Tuning a minibinder against a bacterial aldolase

The target was a putative 4-hydroxy-4-methyl-2-oxoglutarate aldolase from bacteria. The binding site brought together both ends of its chain, a short strand and several loops, offering hydrophobic side chains alongside exposed backbone.

Target sequence: MLDLLPDLFDHYPSKLTLLPLAFRAFGGKRLFWGEVVTVKCFEDNSKVKEVLAQPGHGKVLIVDGGGSSRRALLGDLIAQSAMDNGWQGVIINGYVRDAARLSSFNLGVYALGAMPMKTEKLDQGQINVPIELGCVTVKPGMMVYVDENGIAISEESLNFAFLN

Starting minibinder, 75 residues: SPRKIYVVLLLLFQSAMGAGGEPAAEAAFRAWEEEFPGLYSKAIDGIDALDMSEYSPVEQDQFRKLKAILEKLRQ

Predicted complex (target, then binder):
């Protein structure tokens, strides 16, 4: 019932790029959008925690965790922090934990799957750098649009008035 | 295709509530109603037609809050 992306691609076919990864929804909301902030990391969620602790109104964090399934990059405490700081959502090329708790948050959360083990926190990773998700380049300041059909990025903010 | 105005207003609601809370959402909705008369009523009707059992408790709460604001503005 909350399908946005099909209409966006029909109306703006040249302005959108679909992320080519099979994300699953974990958060309390499945439809959201916002301005992209990025983190690149590997089995260390220090920078994920750091970024989501900042004000995030109107923003979506996209994390390139290299697709690693060994450790979760996000759990309930960091997700609570993100929600409290006004983030629209978090999209993770990697894994999350505390799936039942995440589903209760007014926050979008998409990831490759669930993994109950946490990372080490060794202050590694990069904030607001270009990232590669399945050969698609995602840059800070892009817009991202998310529903159950997938995750799409655009260089510009798209107008929804055509849906009226 | 089916009208999706309640989806549009939900997206605007999410953005505005994050930026400035209920006053920001109300301002955005008034601007949209001026441009597209009948928006409040169409969105309320769309929300009322939804089967809430298909949505999470979080999503249901968002629709409830959105509808309450739209009803306030329509008065």
């Amino acid at each position: 019932m909350l399908d946005l992306l099909p209409d966006l691609f029909d109306h703006y076919p040249s302005k959108l790029t679909l992320l080519p990864l099979a994300f699953r929804a974990f958060g309390g909301k499945r439809l959201f959008w916002g301005e992209v902030v990025t983190v690149k990391c590997f089995e260390d969620n220090s920078k994920v925690k750091e970024v989501l602790a900042q004000p995030g109104h109107g923003k979506v964090l996209i994390v390139d965790g290299g697709g690693s399934s060994r450790r979760a990059l996000l759990g309930d405490l960091i997700a609570q922090s993100a929600m409290d700081n006004g983030w629209q959502g978090v999209i993770i090329n990697g894994y999350v934990r505390d799936a039942a708790r995440l589903s209760s948050f007014n926050l979008g959360v998409y990831a490759l799957g669930a993994m109950p083990m946490k990372t080490e926190k060794l202050d590694q990773g990069q904030i607001n750098v270009p990232i590669e998700l399945g050969c698609v380049t995602v840059k800070p300041g892009m817009m991202v649009y998310v529903d159950e059909n997938g995750i799409a990025i655009s260089e510009e903010s798209l107008n929804f008035a055509f849906l009226n | 295709s089916p009208r999706k105005i309640y989806v549009v207003l939900l997206l605007l609601f999410q953005s505005a509530m994050g930026a400035g809370g209920e006053p920001a959402a109300e301002a955005a909705f008034r601007a949209w109603e001026e441009e597209f008369p009948g928006l409040y009523s169409k969105a309320i009707d769309g929300i009322d037609a939804l089967d809430m059992s298909e949505y999470s408790p979080v999503e249901q709460d968002q629709f409830r809050k959105l509808k309450a604001i739209l009803e306030k503005l329509r008065q």

In the starting design, the binder's first helix laid V8 and L11 against a hydrophobic patch formed by target L4, L31, W33, F160 and L163. A binder loop and the fourth helix met the target's N-terminus and its loops around R30 and N106.

The structures and binding effects described here are plausible, but all were computed rather than measured. In each round a script chose mutations and applied them to the template, meaning the best design so far.

Round 1 tried S15A+F36H, and the variant's predicted binding strength stayed about the same. Alanine gave up the serine's contact with target W33. Histidine lost target A161 but stayed against N164 and added a hydrogen bond to it. These small trades may have balanced, and the starting design remained the template.

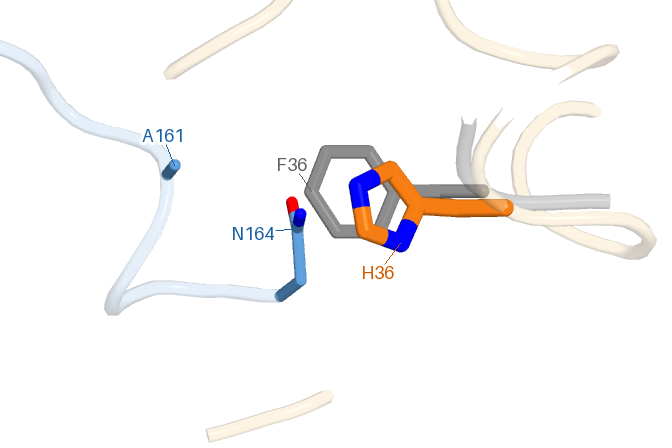
F36H beside target A161 and N164, with the old side chain gray, the new one orange and target residues blue. These views use one predicted model apiece and draw its polar contacts as dashes; the discussion ignores those that don't recur across predictions.

As a result of L50W+Q62I in round 2, predicted affinity hardly moved. Tryptophan reached target L2, where leucine had only grazed M1. Isoleucine, whose side chain cannot hydrogen bond, traded the glutamine's bond to target N106 for packing against K29. Neither mutation was kept.

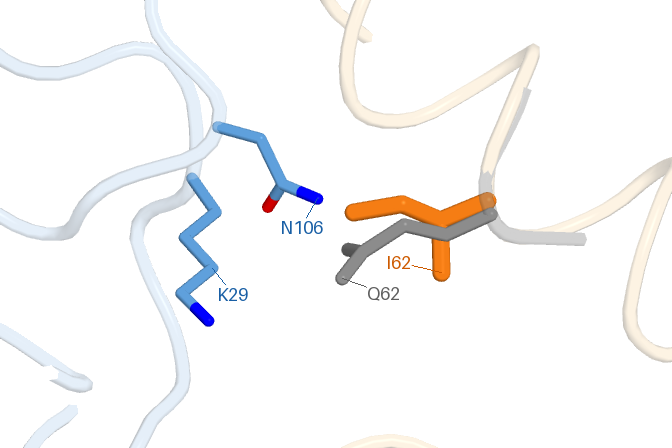
Q62I with target K29 and N106.

Relative to the template, round 3's Y6L+G18P was predicted to bind far better. Leucine settled against target L2, which tyrosine had only brushed. Binder V7 joined it there and binder R3 bonded to the backbone of target M1, although binder L10 and Y55 lost contact with target L2. Proline kept the glycine's backbone hydrogen bond to target H57.

A closer fit at the target's N-terminus may have helped, as may replacing a flexible glycine, but the two effects could not be separated. This variant became the template.

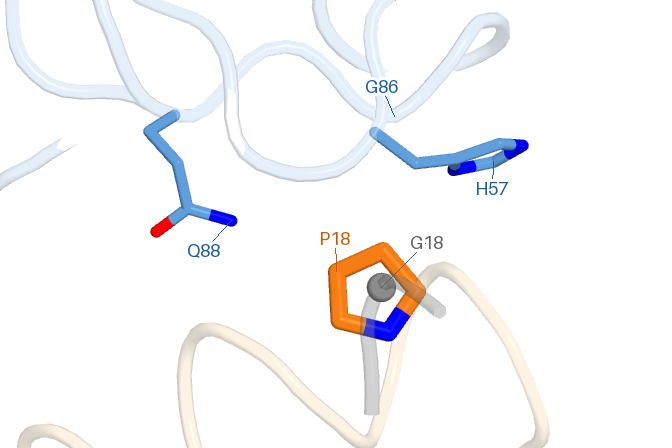
G18P with target H57, G86 and Q88.

For the V8I+L11A variant in round 4, predicted binding strength fell sharply. Binder L11 had spanned target L4, L31, W33 and F160, whereas alanine reached only W33. Isoleucine held target L163 but lost F160, which also slipped away from binder W32. The hydrophobic patch was probably left poorly covered, and the pair was dropped.

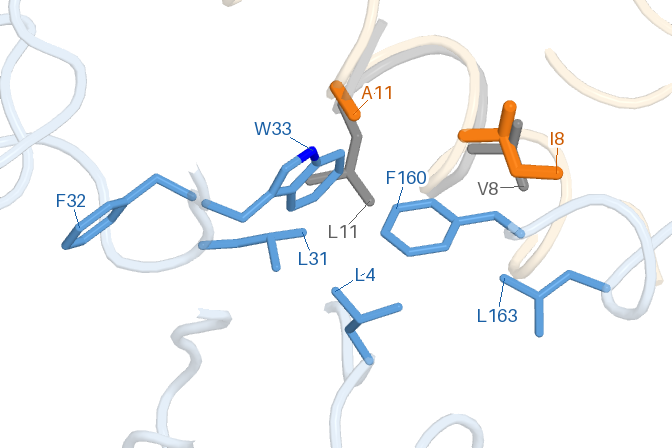
V8I+L11A with target L4, L31, W33, F160 and L163.

Round 5 brought R3F+Y55D, and predicted affinity dropped steeply. Binder R3 and Y55 had both bonded to the backbone of target M1 while resting against the N-terminus. Phenylalanine has no side-chain hydrogen bond donor, and aspartate lacks tyrosine's broad ring. Either could have mattered, but the variant could not be placed reliably on the target. The template stood.

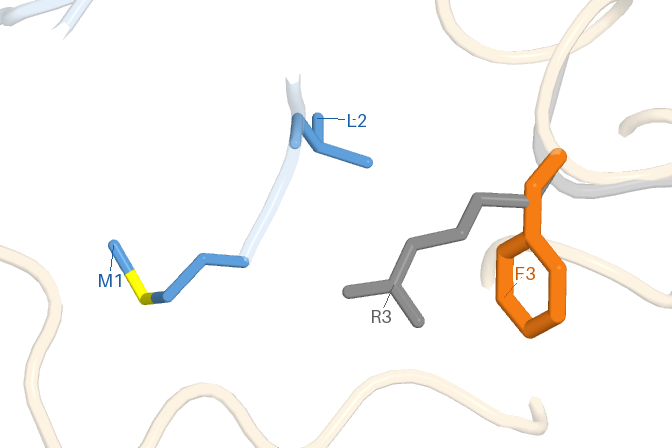
R3F laid onto the earlier design's pose, with target M1 and L2.

Compared with the template, L11S+Q14G in round 6 was expected to bind far worse. The binder's position became uncertain, so only the old contacts offered clues. Small, polar serine seemed a poor substitute for leucine in the hydrophobic patch. Glycine removed the side chain that had bonded to the backbone of target L31 and may also have loosened the helix. Both were discarded.

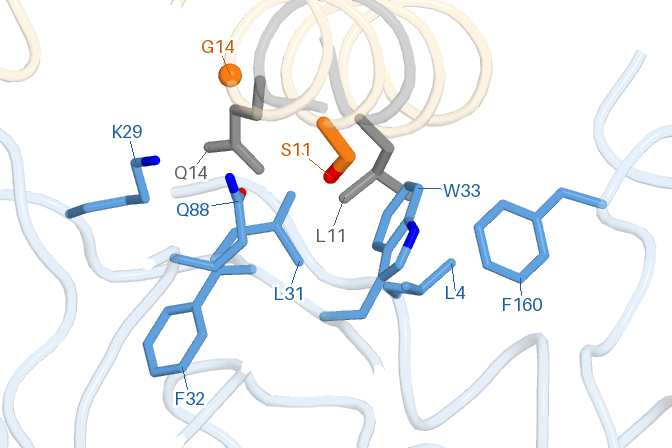
L11S+Q14G with target L4, L31, W33, Q88 and F160.

For round 7's E54W+Y55R variant, modelled binding was much weaker. Both original residues had bonded to the backbone of target M1, and binder E54 also had a backbone link to target R30. Tryptophan found no lasting contact, and arginine only skimmed target M1 and L2. Binder R3 and S56 lost hydrogen bonds too, suggesting a wider disturbance. The template was unchanged.

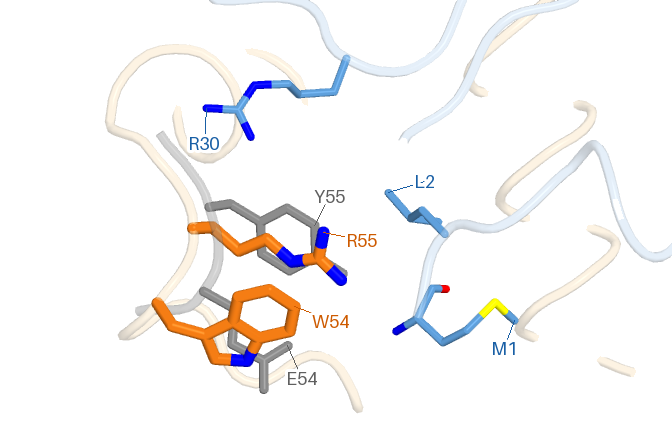
E54W+Y55R with target M1, L2 and R30.

As a result of L11V+F36Y in round 8, computed affinity decreased greatly. Valine retained target W33 and F160 but lost L4 and L31, while tyrosine kept target N164 and lost A161. Valine is shorter than leucine and less comfortable in a helix, which made it a plausible cause, though it was not tested alone. The pair was set aside.

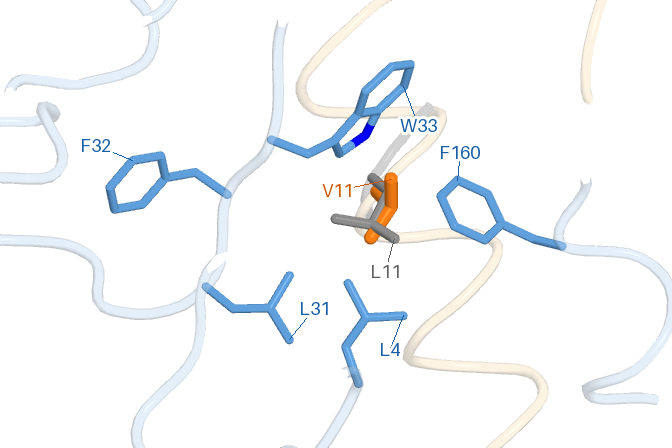
L11V with target L4, L31, F32, W33 and F160.

Relative to the template, L11Y+P18Q in round 9 was predicted to bind about equally well. Tyrosine left target L4 and L31 but lay against W33, N159 and F160, and binder V7 gained target F160 and L163. Glutamine lost the proline's backbone bond to target H57. A large ring could apparently cover the patch in another way, but the template stayed.

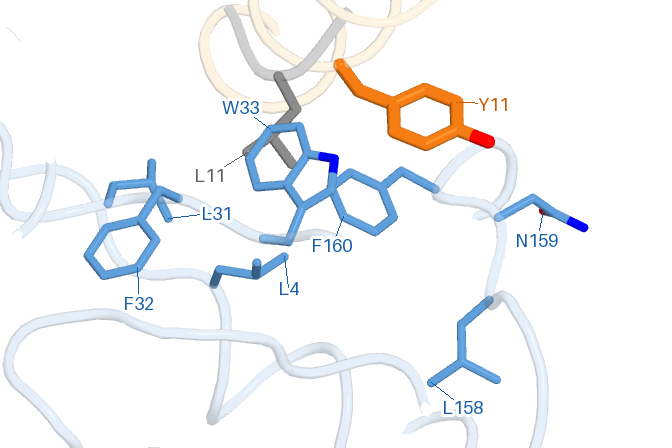
L11Y with target L4, L31, W33, N159 and F160.

For the S15R+Q62N variant in round 10, predicted binding strength grew. Serine had hydrogen bonded to target W33. The longer arginine lay against W33 and G58 and bonded to the G58 backbone. Asparagine formed a hydrogen bond with target N106, which the template's glutamine scarcely contacted. Either mutation could have supplied the gain, and both entered the template.

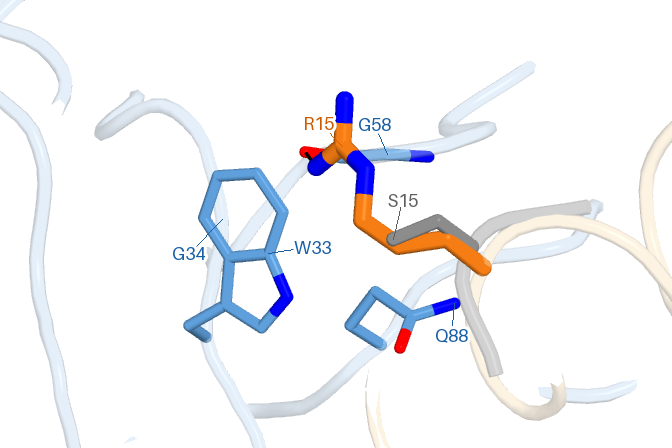
S15R with target W33, G34, G58 and Q88.

With P2I+V58L in round 11, predicted affinity fell a long way. Binder position 2 had no stable target contact before or after. Binder V58 had nestled among target G28, S104, F105 and N106, but leucine kept only G28 and N106. Nearby, binder E54 and S56 lost hydrogen bonds, so the longer side chain may have pushed this region out of place. Neither mutation was retained.

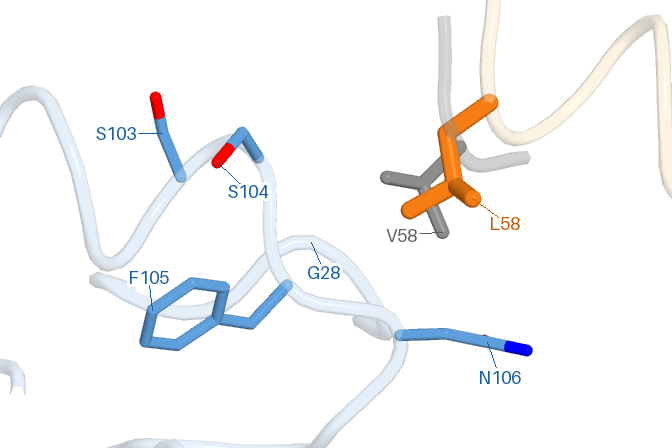
V58L with target G28, S104, F105 and N106.

Against the template, round 12's P18T+E54V was expected to bind much the same. Threonine engaged target H57, G86 and Q88, which proline by then only brushed. Valine replaced a hydrogen bond to target M1 with packing and preserved the backbone link to R30. Binder R15 lost its bond to target G58. Gains and losses seemed to cancel, and the template was kept.

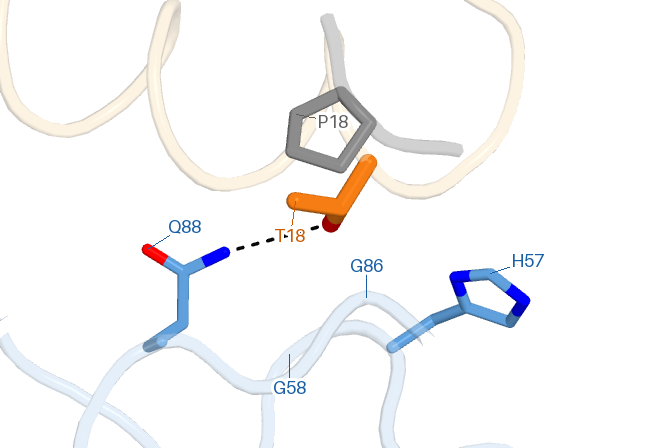
P18T with target H57, G58, G86 and Q88.

For the L6Y+E59W variant in round 13, computed binding strength shrank drastically, and no dependable pose emerged. Binder E59 had formed a salt bridge with target R30, bonded to its backbone and rested against K29. Bulky, neutral tryptophan could not supply that charge pairing. However, L6Y also removed the leucine lying against target L2, so the cause remained open. The pair was rejected.

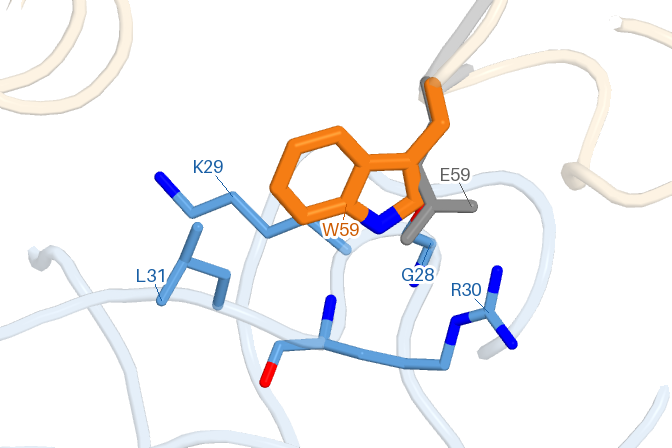
E59W laid onto the earlier design's pose, with target G28, K29, R30 and L31.

As a result of R15E+Y55M in round 14, predicted affinity decreased. Glutamate lost the arginine's hold on target G58 and hardly met W33, perhaps because a negative charge suits an aromatic face poorly. Methionine still lay against target M1 but lacked tyrosine's hydrogen bond to it. The template remained as it was.

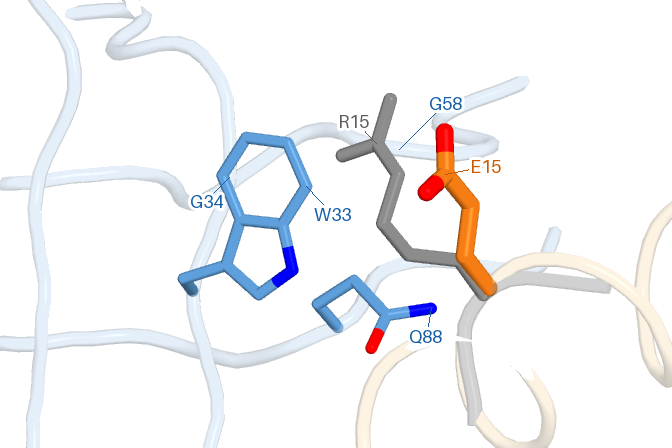
R15E with target W33, G34, G58 and Q88.

Relative to the template, Q14G+F36Y in round 15 was predicted to bind far worse. Binder Q14 had bonded to target L31 and Q88, and binder F36 had rested on target A161 and N164. The new pose was too uncertain to interpret. Each mutation had appeared in an earlier large loss, but never alone, so neither could be singled out. Both were dropped.

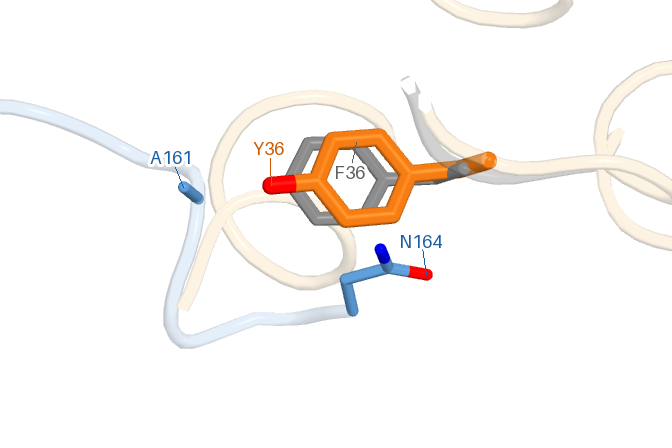
F36Y laid onto the earlier design's pose, with target A161 and N164.

For round 16's L11V+Y55V variant, modelled binding weakened greatly. Binder V11 again held only target W33 and F160, while binder V55 lost the tyrosine's hydrogen bond and most of its contact with target M1. Both valines were probably too short for their sites, and neither was carried forward.

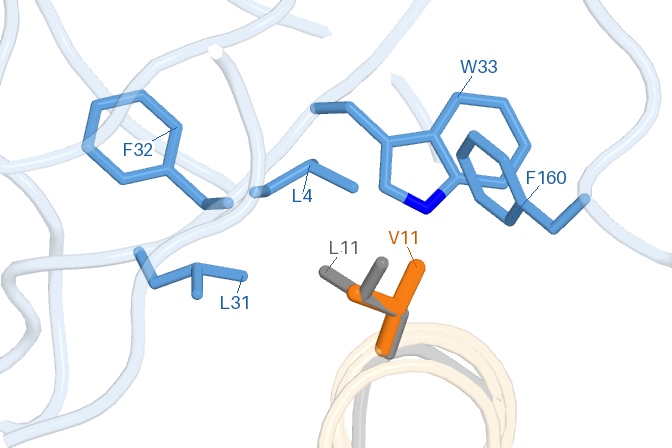
L11V with target L4, L31, F32, W33 and F160.

As a result of I5T+S56T in round 17, predicted affinity increased. Binder T5 made less contact with target N164 than isoleucine had, and binder L39 now lay against that residue. Binder T56 preserved the serine's hydrogen bond to the backbone of target G28. These contacts did not clearly explain the gain. The variant became the template.

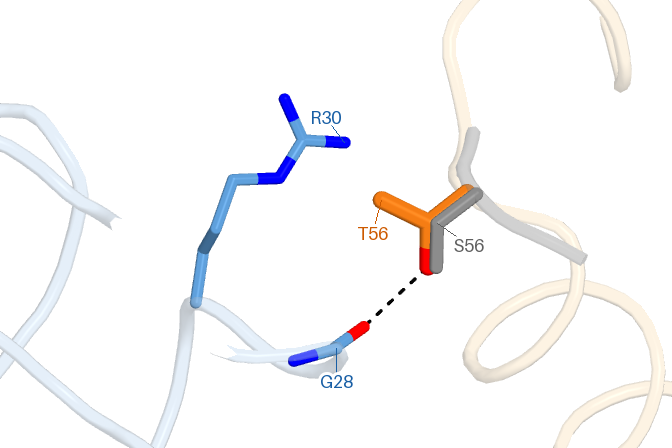
S56T with target G28 and R30.

Compared with that template, R15K+A19Y in round 18 was expected to bind about as well. Lysine stayed against target W33 but lost G58, and tyrosine met target H57 as alanine had. This suggested that a long, positive side chain at binder position 15 might matter more than the particular bond to target G58. The template did not change.

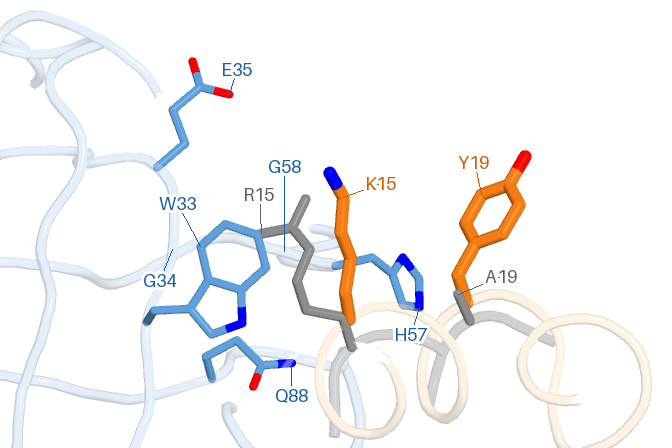
R15K+A19Y with target W33, E35, H57, G58 and Q88.

The best design overall came from round 17. It carried I5T+Y6L+S15R+G18P+S56T+Q62N and was predicted to bind far better than the start.

Final sequence: SPRKTLVVLLLLFQRAMPAGGEPAAEAAFRAWEEEFPGLYSKAIDGIDALDMSEYTPVEQDNFRKLKAILEKLRQ

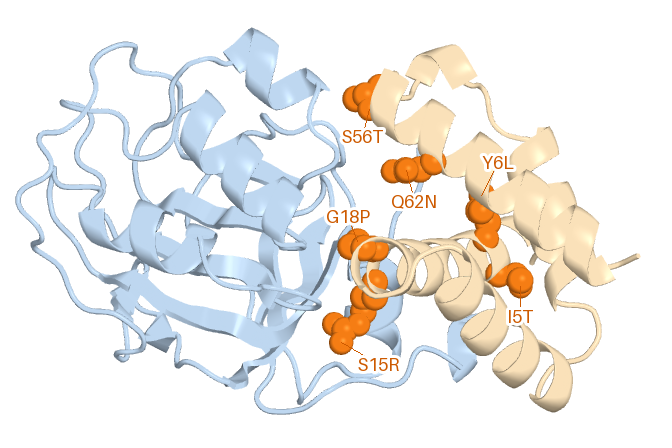
The final complex, with the target pale blue, the binder pale orange and side chains that differ from the start as orange spheres.

For this target, the predictions favored a large hydrophobic side chain at binder position 11 to cover the patch around target W33 and F160, flanked by binder V8, W32 and F36. Leucine served well and tyrosine was tolerated, while every variant with alanine, serine or valine there fared far worse. On the same helix, they favored leucine at 6 against target L2, glutamine at 14 for the backbone of target L31, and arginine or lysine at 15 against target W33. Binder position 18 accepted proline, glutamine or threonine.

Around that core, the predictions favored binder R3 and Y55 bonding to the target's N-terminal backbone, a small hydroxyl side chain at 56 for target G28, compact valine at 58, glutamate at 59 for target R30 and asparagine at 62 for target N106. They argued against glycine at 14, a negative charge at 15, replacing binder R3 or Y55, and extra bulk at 54, 58 or 59. Because mutations came in pairs, each preference is an inference, with the most consistent support at binder positions 11 and 55.